The target is the transcriptional regulatory protein DegU from Bacteroidota.

Target sequence: MDSIRVHIVDDHTLFREGLKFLLSTTNYIPHIDESENGLESILNIANISPDIVLMDIEMPIMDGITATRQLMQTYPDLKIIALSMYGYEHYYSQMIDAGARGFLMKHSDFGEVQKAICEVYKGNTYFSPEILDAIIKNLYKKKDNKPIQTELTEREIEILYNICKGFSNAEIADNLCISKRTVDKHRENLLLKTESKNTAGLVIYAIKNGLFEV

Starting minibinder sequence: SSSEEDEANAELIFEFVDENEEDRERIEIALFKLLNGSYRIKLYIESLDDPSRFQEFLIEYDTEEAAMEGLKYIMRRYIKRFGGIKEVLEELEQ

The predicted pose of the binder on its target:
Amino acid sequence: MDSIRVHIVDDHTLFREGLKFLLSTTNYIPHIDESENGLESILNIANISPDIVLMDIEMPIMDGITATRQLMQTYPDLKIIALSMYGYEHYYSQMIDAGARGFLMKHSDFGEVQKAICEVYKGNTYFSPEILDAIIKNLYKKKDNKPIQTELTEREIEILYNICKGFSNAEIADNLCISKRTVDKHRENLLLKTESKNTAGLVIYAIKNGLFEV
Amino acid sequence: SSSEEDEANAELIFEFVDENEEDRERIEIALFKLLNGSYRIKLYIESLDDPSRFQEFLIEYDTEEAAMEGLKYIMRRYIKRFGGIKEVLEELEQ
Repeated sequence: MDSIRVHIVDDHTLFREGLKFLLSTTNYIPHIDESENGLESILNIANISPDIVLMDIEMPIMDGITATRQLMQTYPDLKIIALSMYGYEHYYSQMIDAGARGFLMKHSDFGEVQKAICEVYKGNTYFSPEILDAIIKNLYKKKDNKPIQTELTEREIEILYNICKGFSNAEIADNLCISKRTVDKHRENLLLKTESKNTAGLVIYAIKNGLFEV
Repeated sequence: SSSEEDEANAELIFEFVDENEEDRERIEIALFKLLNGSYRIKLYIESLDDPSRFQEFLIEYDTEEAAMEGLKYIMRRYIKRFGGIKEVLEELEQ
């Protein structure tokens, strides 16, 4: 019989206490430790020695992505399951890149949480159905389009798309409800970030990276 | 590891040293801006009774704002000196 040591890292007290209570009803989870943020987890992890970490993403002091990267550098065999209110693509992409073995929504049923803990403890990965569906959709999107560079901001991507549609800076300003000066700034940043010389270079960049279809 | 090389090329932003008589520890805290634009807090804790017993934490952040929040948290948690820490934390908030 394996007893699983679980470490919960979450800044929301009610959720964390509720989850700890539910986990404590699980016979094979006799030891549950808590941290209120990613930094507290890092400072205490050696003393806790958990089998599974349930890591919230959005936390003050140090977020879960930053904490996961650093924990995995020091403890490459540590098994981390992300918990998130949101299934945003950059959250699960960054947590996977950081080395997380699972990803759950905070609204998951407790049975799903238990299954994730058991599967990840065995050495498998686990993603909630919502997250798995989102991952699959993004794989098809990337297959149909060139990979998107993550260094561009959402606003820069919107402006780049409008540039590719052939809109002038004034038209872009109107379309996005911002000043022409702001559009000029974003265009300048786009040229710099994409290492492009001109608008044609921006259009080529967008097509190559799947941001625009001809 | 290459932490000493990274720090030799980094900008030292903040440094604080304290001795905690109740816990019998020397604590050193430093904040660096690394060449790659990221930030590192070095937390070093050494026993006053046996200097060969020590811990070192290298804590990294992507932004100065996040690093300052982490620095404040570490200062509050590890520095026991009355009077001075409030003024130091207020200066860090600027």

All structures and binding effects here are computed rather than measured, so they may be mistaken.

What happens if the binder takes E60T/Y73L, in strand 4 and helix 2 respectively? The pair is predicted to be severely damaging. In the starting design, E60 lies against target Q70 and forms a backbone hydrogen bond with it, while Y73 rests on target L39 and I61. The variant cannot be placed reliably on the target. Leucine may be too small to replace the aromatic ring, but this trial cannot separate the two mutations. The starting design remains the baseline.

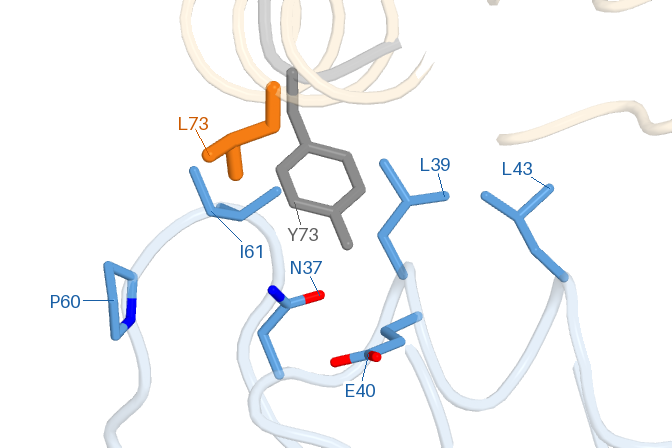
Y73L is overlaid on the earlier pose near target L39 and I61, with the old side chain gray, the new one orange and target residues blue. The close-ups each come from a single predicted structure, whose polar contacts are dashed; the description keeps to bonds found in a majority of the models.

What about E60Y on its own? This mutation is predicted to be advantageous. Tyrosine keeps both the backbone hydrogen bond and the packing with target Q70, and binder E69 gains a contact with target I61. A backbone bond needs no particular side chain, so the benefit may come from laying a broad ring against the glutamine. E60Y joins the baseline.

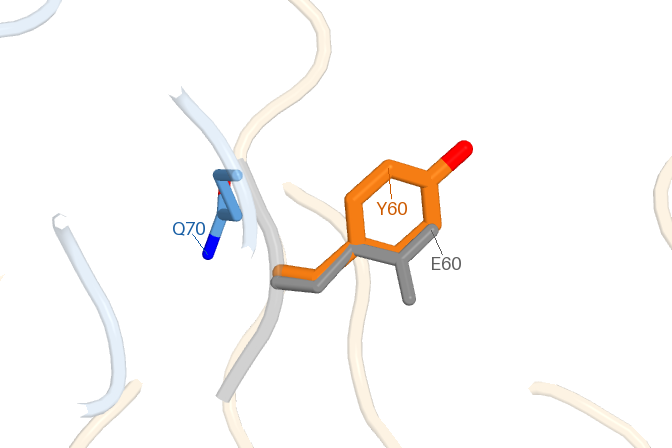
E60Y is shown beside target Q70.

How does the neighboring strand position respond to I59E? The change is predicted to be highly damaging. Binder I59 sits against target L39, and with glutamate there no dependable binding pose emerges. The likely cost is pressing a charge, which prefers water, against a hydrophobic side chain.

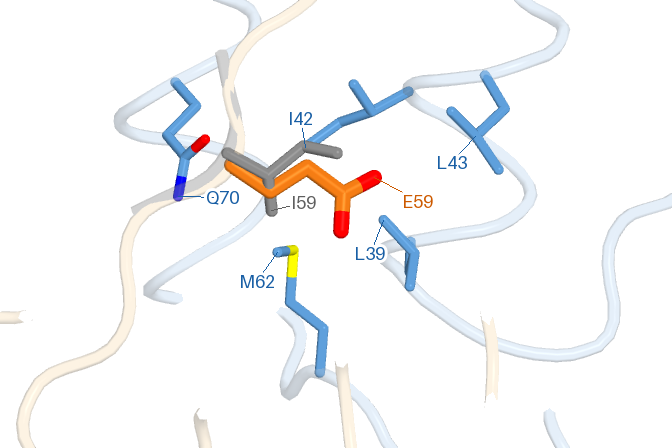
I59E is superimposed on the earlier pose near target L39, I42 and L43.

What does G70H do in helix 2? It is predicted to be strongly damaging. The glycine only grazes target L39 and I61, whereas histidine contacts both, reaches target M62 and hydrogen bonds to the I61 backbone. Binder Q55 also gains a hydrogen bond to target N47. However, binder I59 loses its packing with target L39, binder Y60 its packing with target Q70, and binder Y61 its hydrogen bond to the target I61 backbone. The added bulk seems to displace strand 4, at a cost the new contacts do not repay.

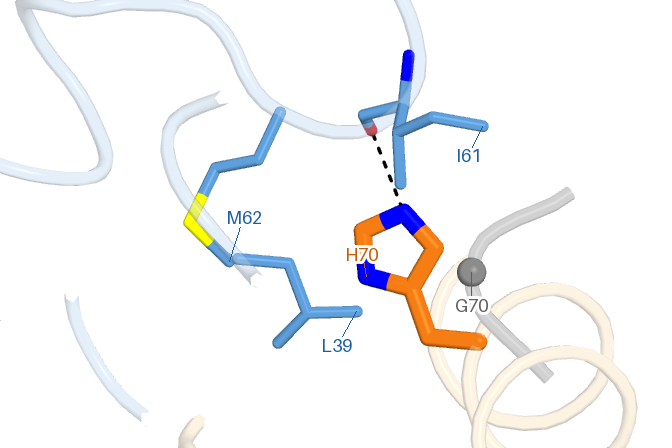
G70H appears with target L39, I61 and M62.

Suppose F57L replaces a ring in strand 4 with a branched side chain: what follows? A damaging effect is predicted. Either residue contacts target L43, though binder E69 loses its contact with target I61 in the variant. Leucine may cover the target surface less fully than phenylalanine does.

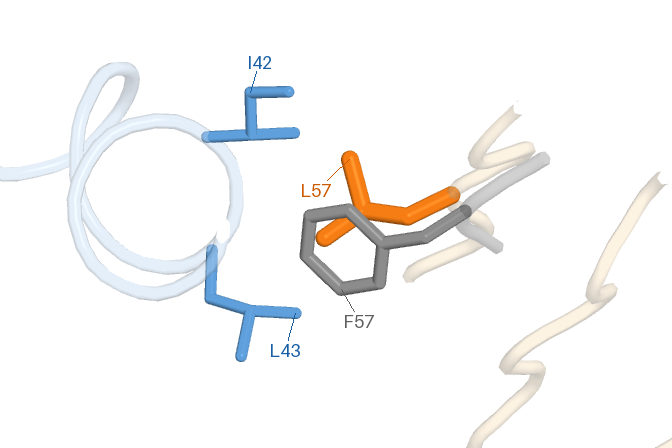
F57L is drawn next to target I42 and L43.

And if the same position changes together with helix 2, in F57I/E69W? This combination is also predicted to be damaging. Isoleucine still meets target L43, but W69 makes no lasting contact, where E69 leaned on target I61. Either mutation could be responsible, although both trials that remove the F57 ring fall below the baseline.

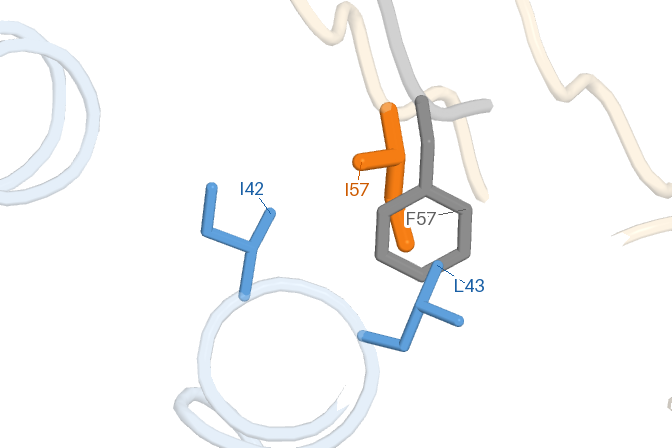
F57I is seen alongside target I42 and L43.

What comes of L43M, at the binder's own position 43 in strand 3? The prediction is that it is damaging. Leucine and methionine alike only brush the target's L43, and binder R77 gains a salt bridge with target E40. These contacts do not explain the decline.

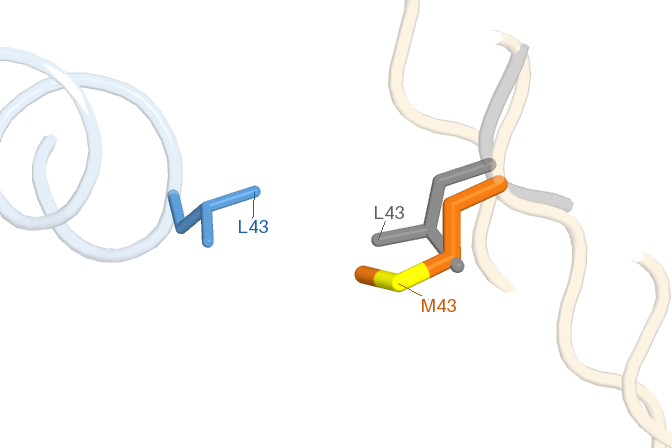
Binder mutation L43M is shown with the target's L43.

How does helix 2 fare with two charges swapped for amides, in E69N/R77Q? Together they are predicted to be very damaging. In the baseline, E69 touches target I61 and R77 lies along target L43, while the variant has no trustworthy placement. Charged residues can pack through their carbon stems, so shortening them may matter as much as neutralizing them, though the share of each mutation is unknown.

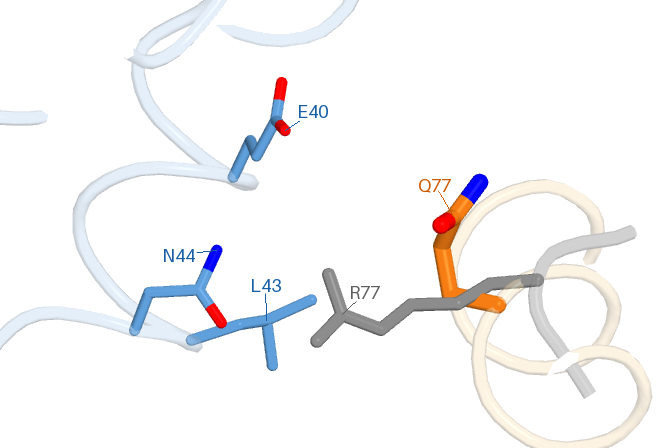
R77Q is pictured near target E40, L43 and N44.

Where does Y61M, in strand 4, leave the design? It is predicted to be tolerated, with essentially no change. Methionine keeps the packing against target M62 but gives up the tyrosine's hydrogen bond to the target I61 backbone, and binder E69 slips off I61. A flexible side chain perhaps fits well enough to compensate. The baseline keeps Y61.

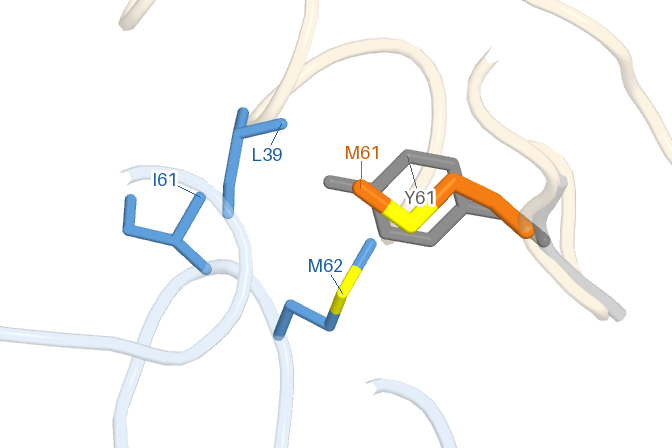
Y61M is displayed among target L39, I61 and M62.

What if I59S puts a small, uncharged polar residue in strand 4? Serine is predicted to be severely damaging. The isoleucine's contact with target L39 gives way to a complex that cannot be modelled with confidence. Since glutamate does the same, the shared problem is probably the loss of hydrophobic packing, beyond any penalty for charge.

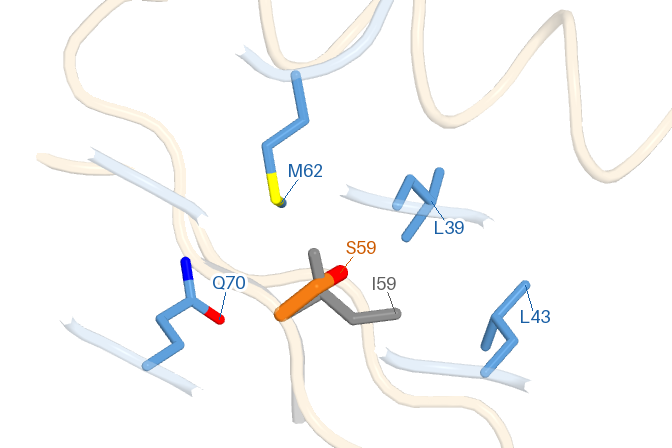
I59S is laid onto the earlier pose beside target L39, L43 and M62.

What is the effect of enlarging a ring in helix 2 with Y73W? Tryptophan is predicted to be advantageous. It retains the tyrosine's contacts with target L39 and I61 and extends to target E40 and L43, although binder E69 no longer packs against I61. The larger ring appears to span more of this mostly hydrophobic patch. Y73W is carried forward with E60Y.

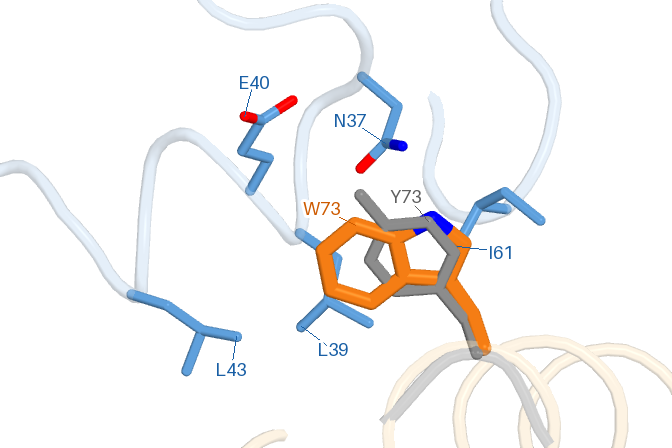
Y73W is shown with target L39, E40, L43 and I61.

How does the binder respond to L35K/K42R, in a loop and strand 3? An advantageous effect is predicted. Neither position holds a stable contact with the target before or after, so the interface offers no explanation. Lysine might suit the loop better than a greasy leucine, but neither mutation is tested alone. Both enter the baseline.

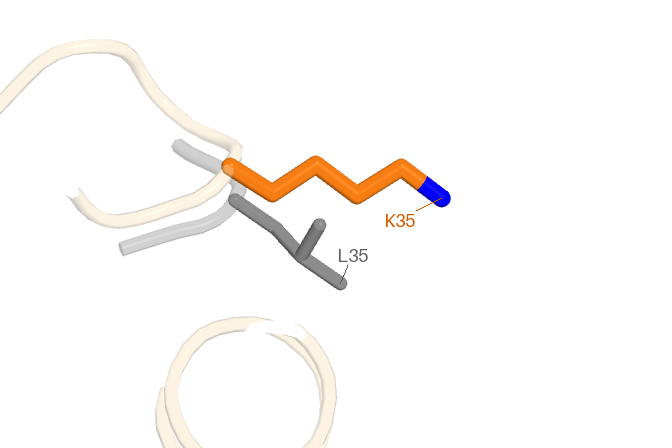
L35K is shown with no target residue close enough to draw.

What about N9R/A10G, where helix 1 runs into a loop? This pair is predicted to be damaging. Neither the old residues nor the new ones engage the target consistently. Glycine could loosen the end of the helix, but that is a guess about the fold, and the arginine may contribute too.

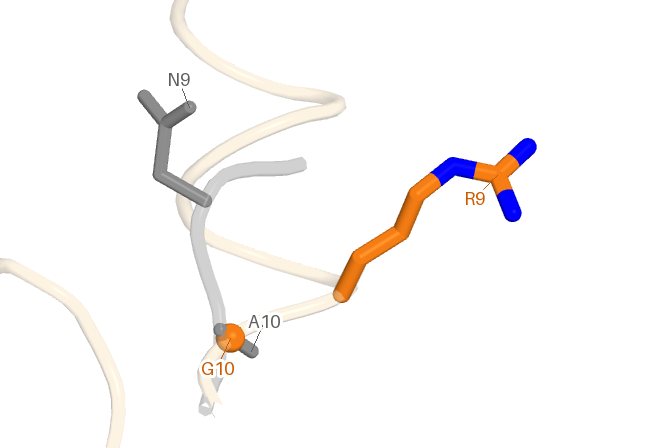
N9R/A10G is shown with the old binder laid onto the new pose and no target residue in range.

What do two prolines do in S2P/G83P, one in the opening loop and one in helix 3? They are predicted to be tolerated, leaving the design about level with the baseline. Neither position settles against the target in either version. Binder S1 gains a hydrogen bond to target Q73 without evident benefit, and the mutations are not kept.

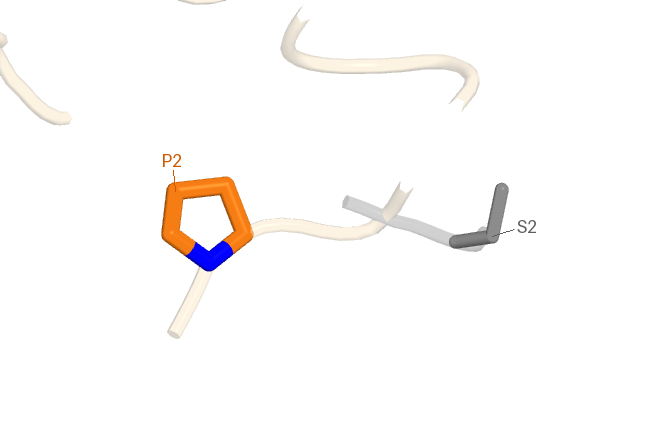
S2P appears with the old binder overlaid on the new pose and no target residue near enough to include.

And E28V, which trades a charge for a hydrophobic group in strand 2? Valine here is predicted to be damaging. Neither residue makes a persistent target contact, so the contacts leave this unexplained, and valine's general liking for strands is evidently no guarantee.

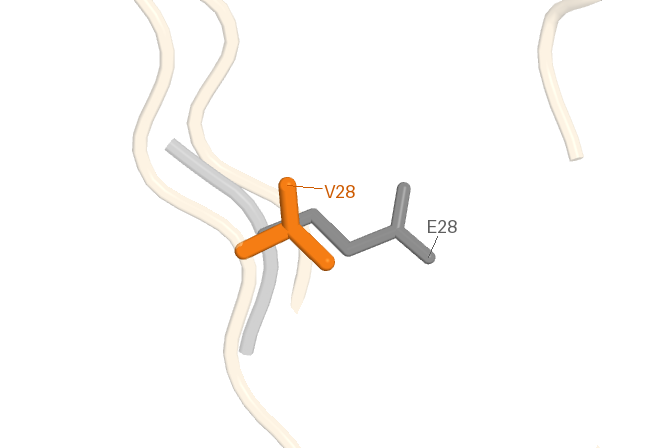
E28V is pictured without target residues, as none lies close enough.

What happens when adjacent helix 2 residues change in E69D/G70R? The result is predicted to be heavily damaging. In the baseline, E69 only skims target I61, and G70 skims target L39 and I61. The variant finds no convincing pose. Arginine may crowd the interface as histidine seems to at position 70, though a role for aspartate cannot be excluded.

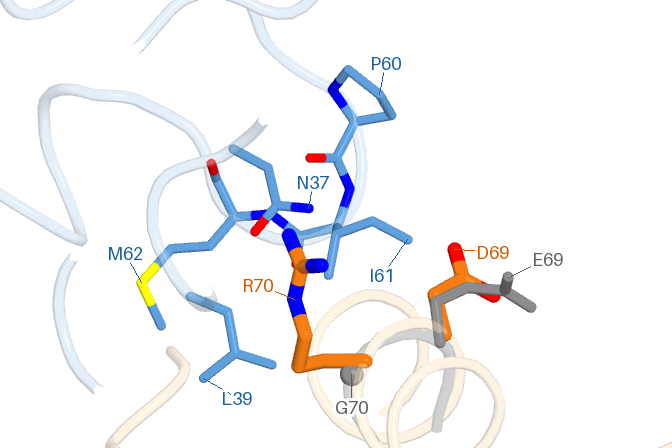
E69D/G70R is superimposed on the earlier pose near target L39, I61 and M62.

What does removing a single hydroxyl from strand 4 do, in Y61F? It is predicted to be damaging. Phenylalanine still rests on target M62 but cannot hydrogen bond to the target I61 backbone. Methionine also lacks that bond and is tolerated in an earlier baseline, so the bond alone is an incomplete explanation. Perhaps a rigid ring leaves the backbone group covered but unpartnered, whereas methionine can adjust.

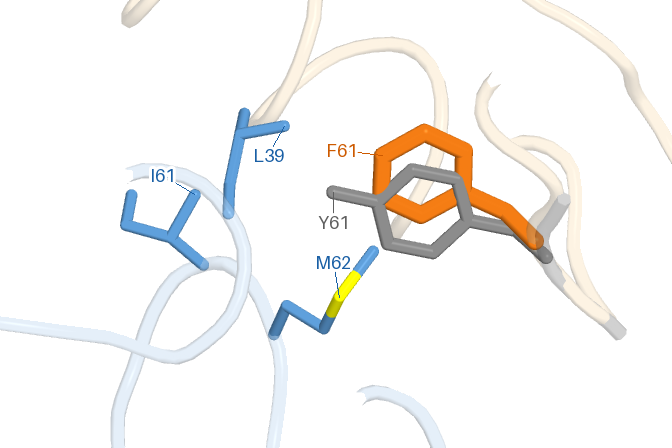
Y61F is drawn with target L39, I61 and M62.

The best design overall carries L35K/K42R/E60Y/Y73W, a set predicted to be strongly advantageous relative to the start.

Final sequence: SSSEEDEANAELIFEFVDENEEDRERIEIALFKLKNGSYRIRLYIESLDDPSRFQEFLIYYDTEEAAMEGLKWIMRRYIKRFGGIKEVLEELEQ

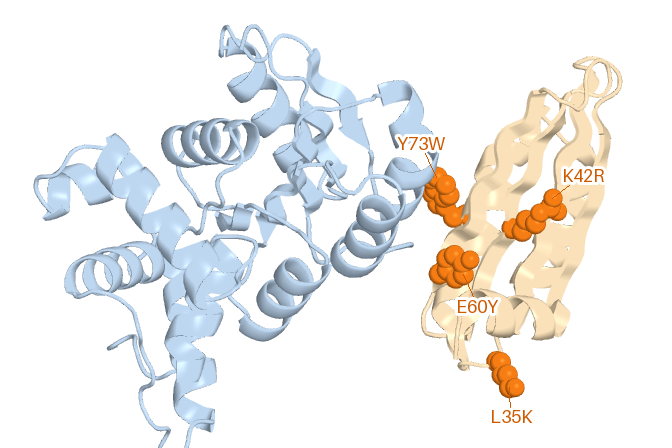
The whole final complex has the target in pale blue and the binder in pale orange, with the L35K/K42R/E60Y/Y73W side chains as orange spheres.

So what does this target want from a binder? The predictions favor hydrophobic cover for target L39, L43, I61 and M62, supplied mainly by strand 4 and helix 2. On the binder's strand, they favor aromatic F57 against target L43, hydrophobic I59 against target L39, and Y60 against target Q70 with its backbone hydrogen bond intact. Binder Y61 packs with target M62 and bonds to the target I61 backbone, with methionine a tolerated alternative. On the helix, the broad ring of W73 is preferred to tyrosine. Beside it, binder I74 meets target L39, and binder R77 meets target L43 while hydrogen bonding to N44, though neither is varied alone.

The predictions disfavor polar or charged residues at binder position 59, bulk at 70, a smaller aliphatic residue at 57, phenylalanine at 61, and methionine in place of binder L43, which ends up against the target's L43. They also respond to positions outside the interface, and they do not reward new contacts that come at the expense of strand 4's grip.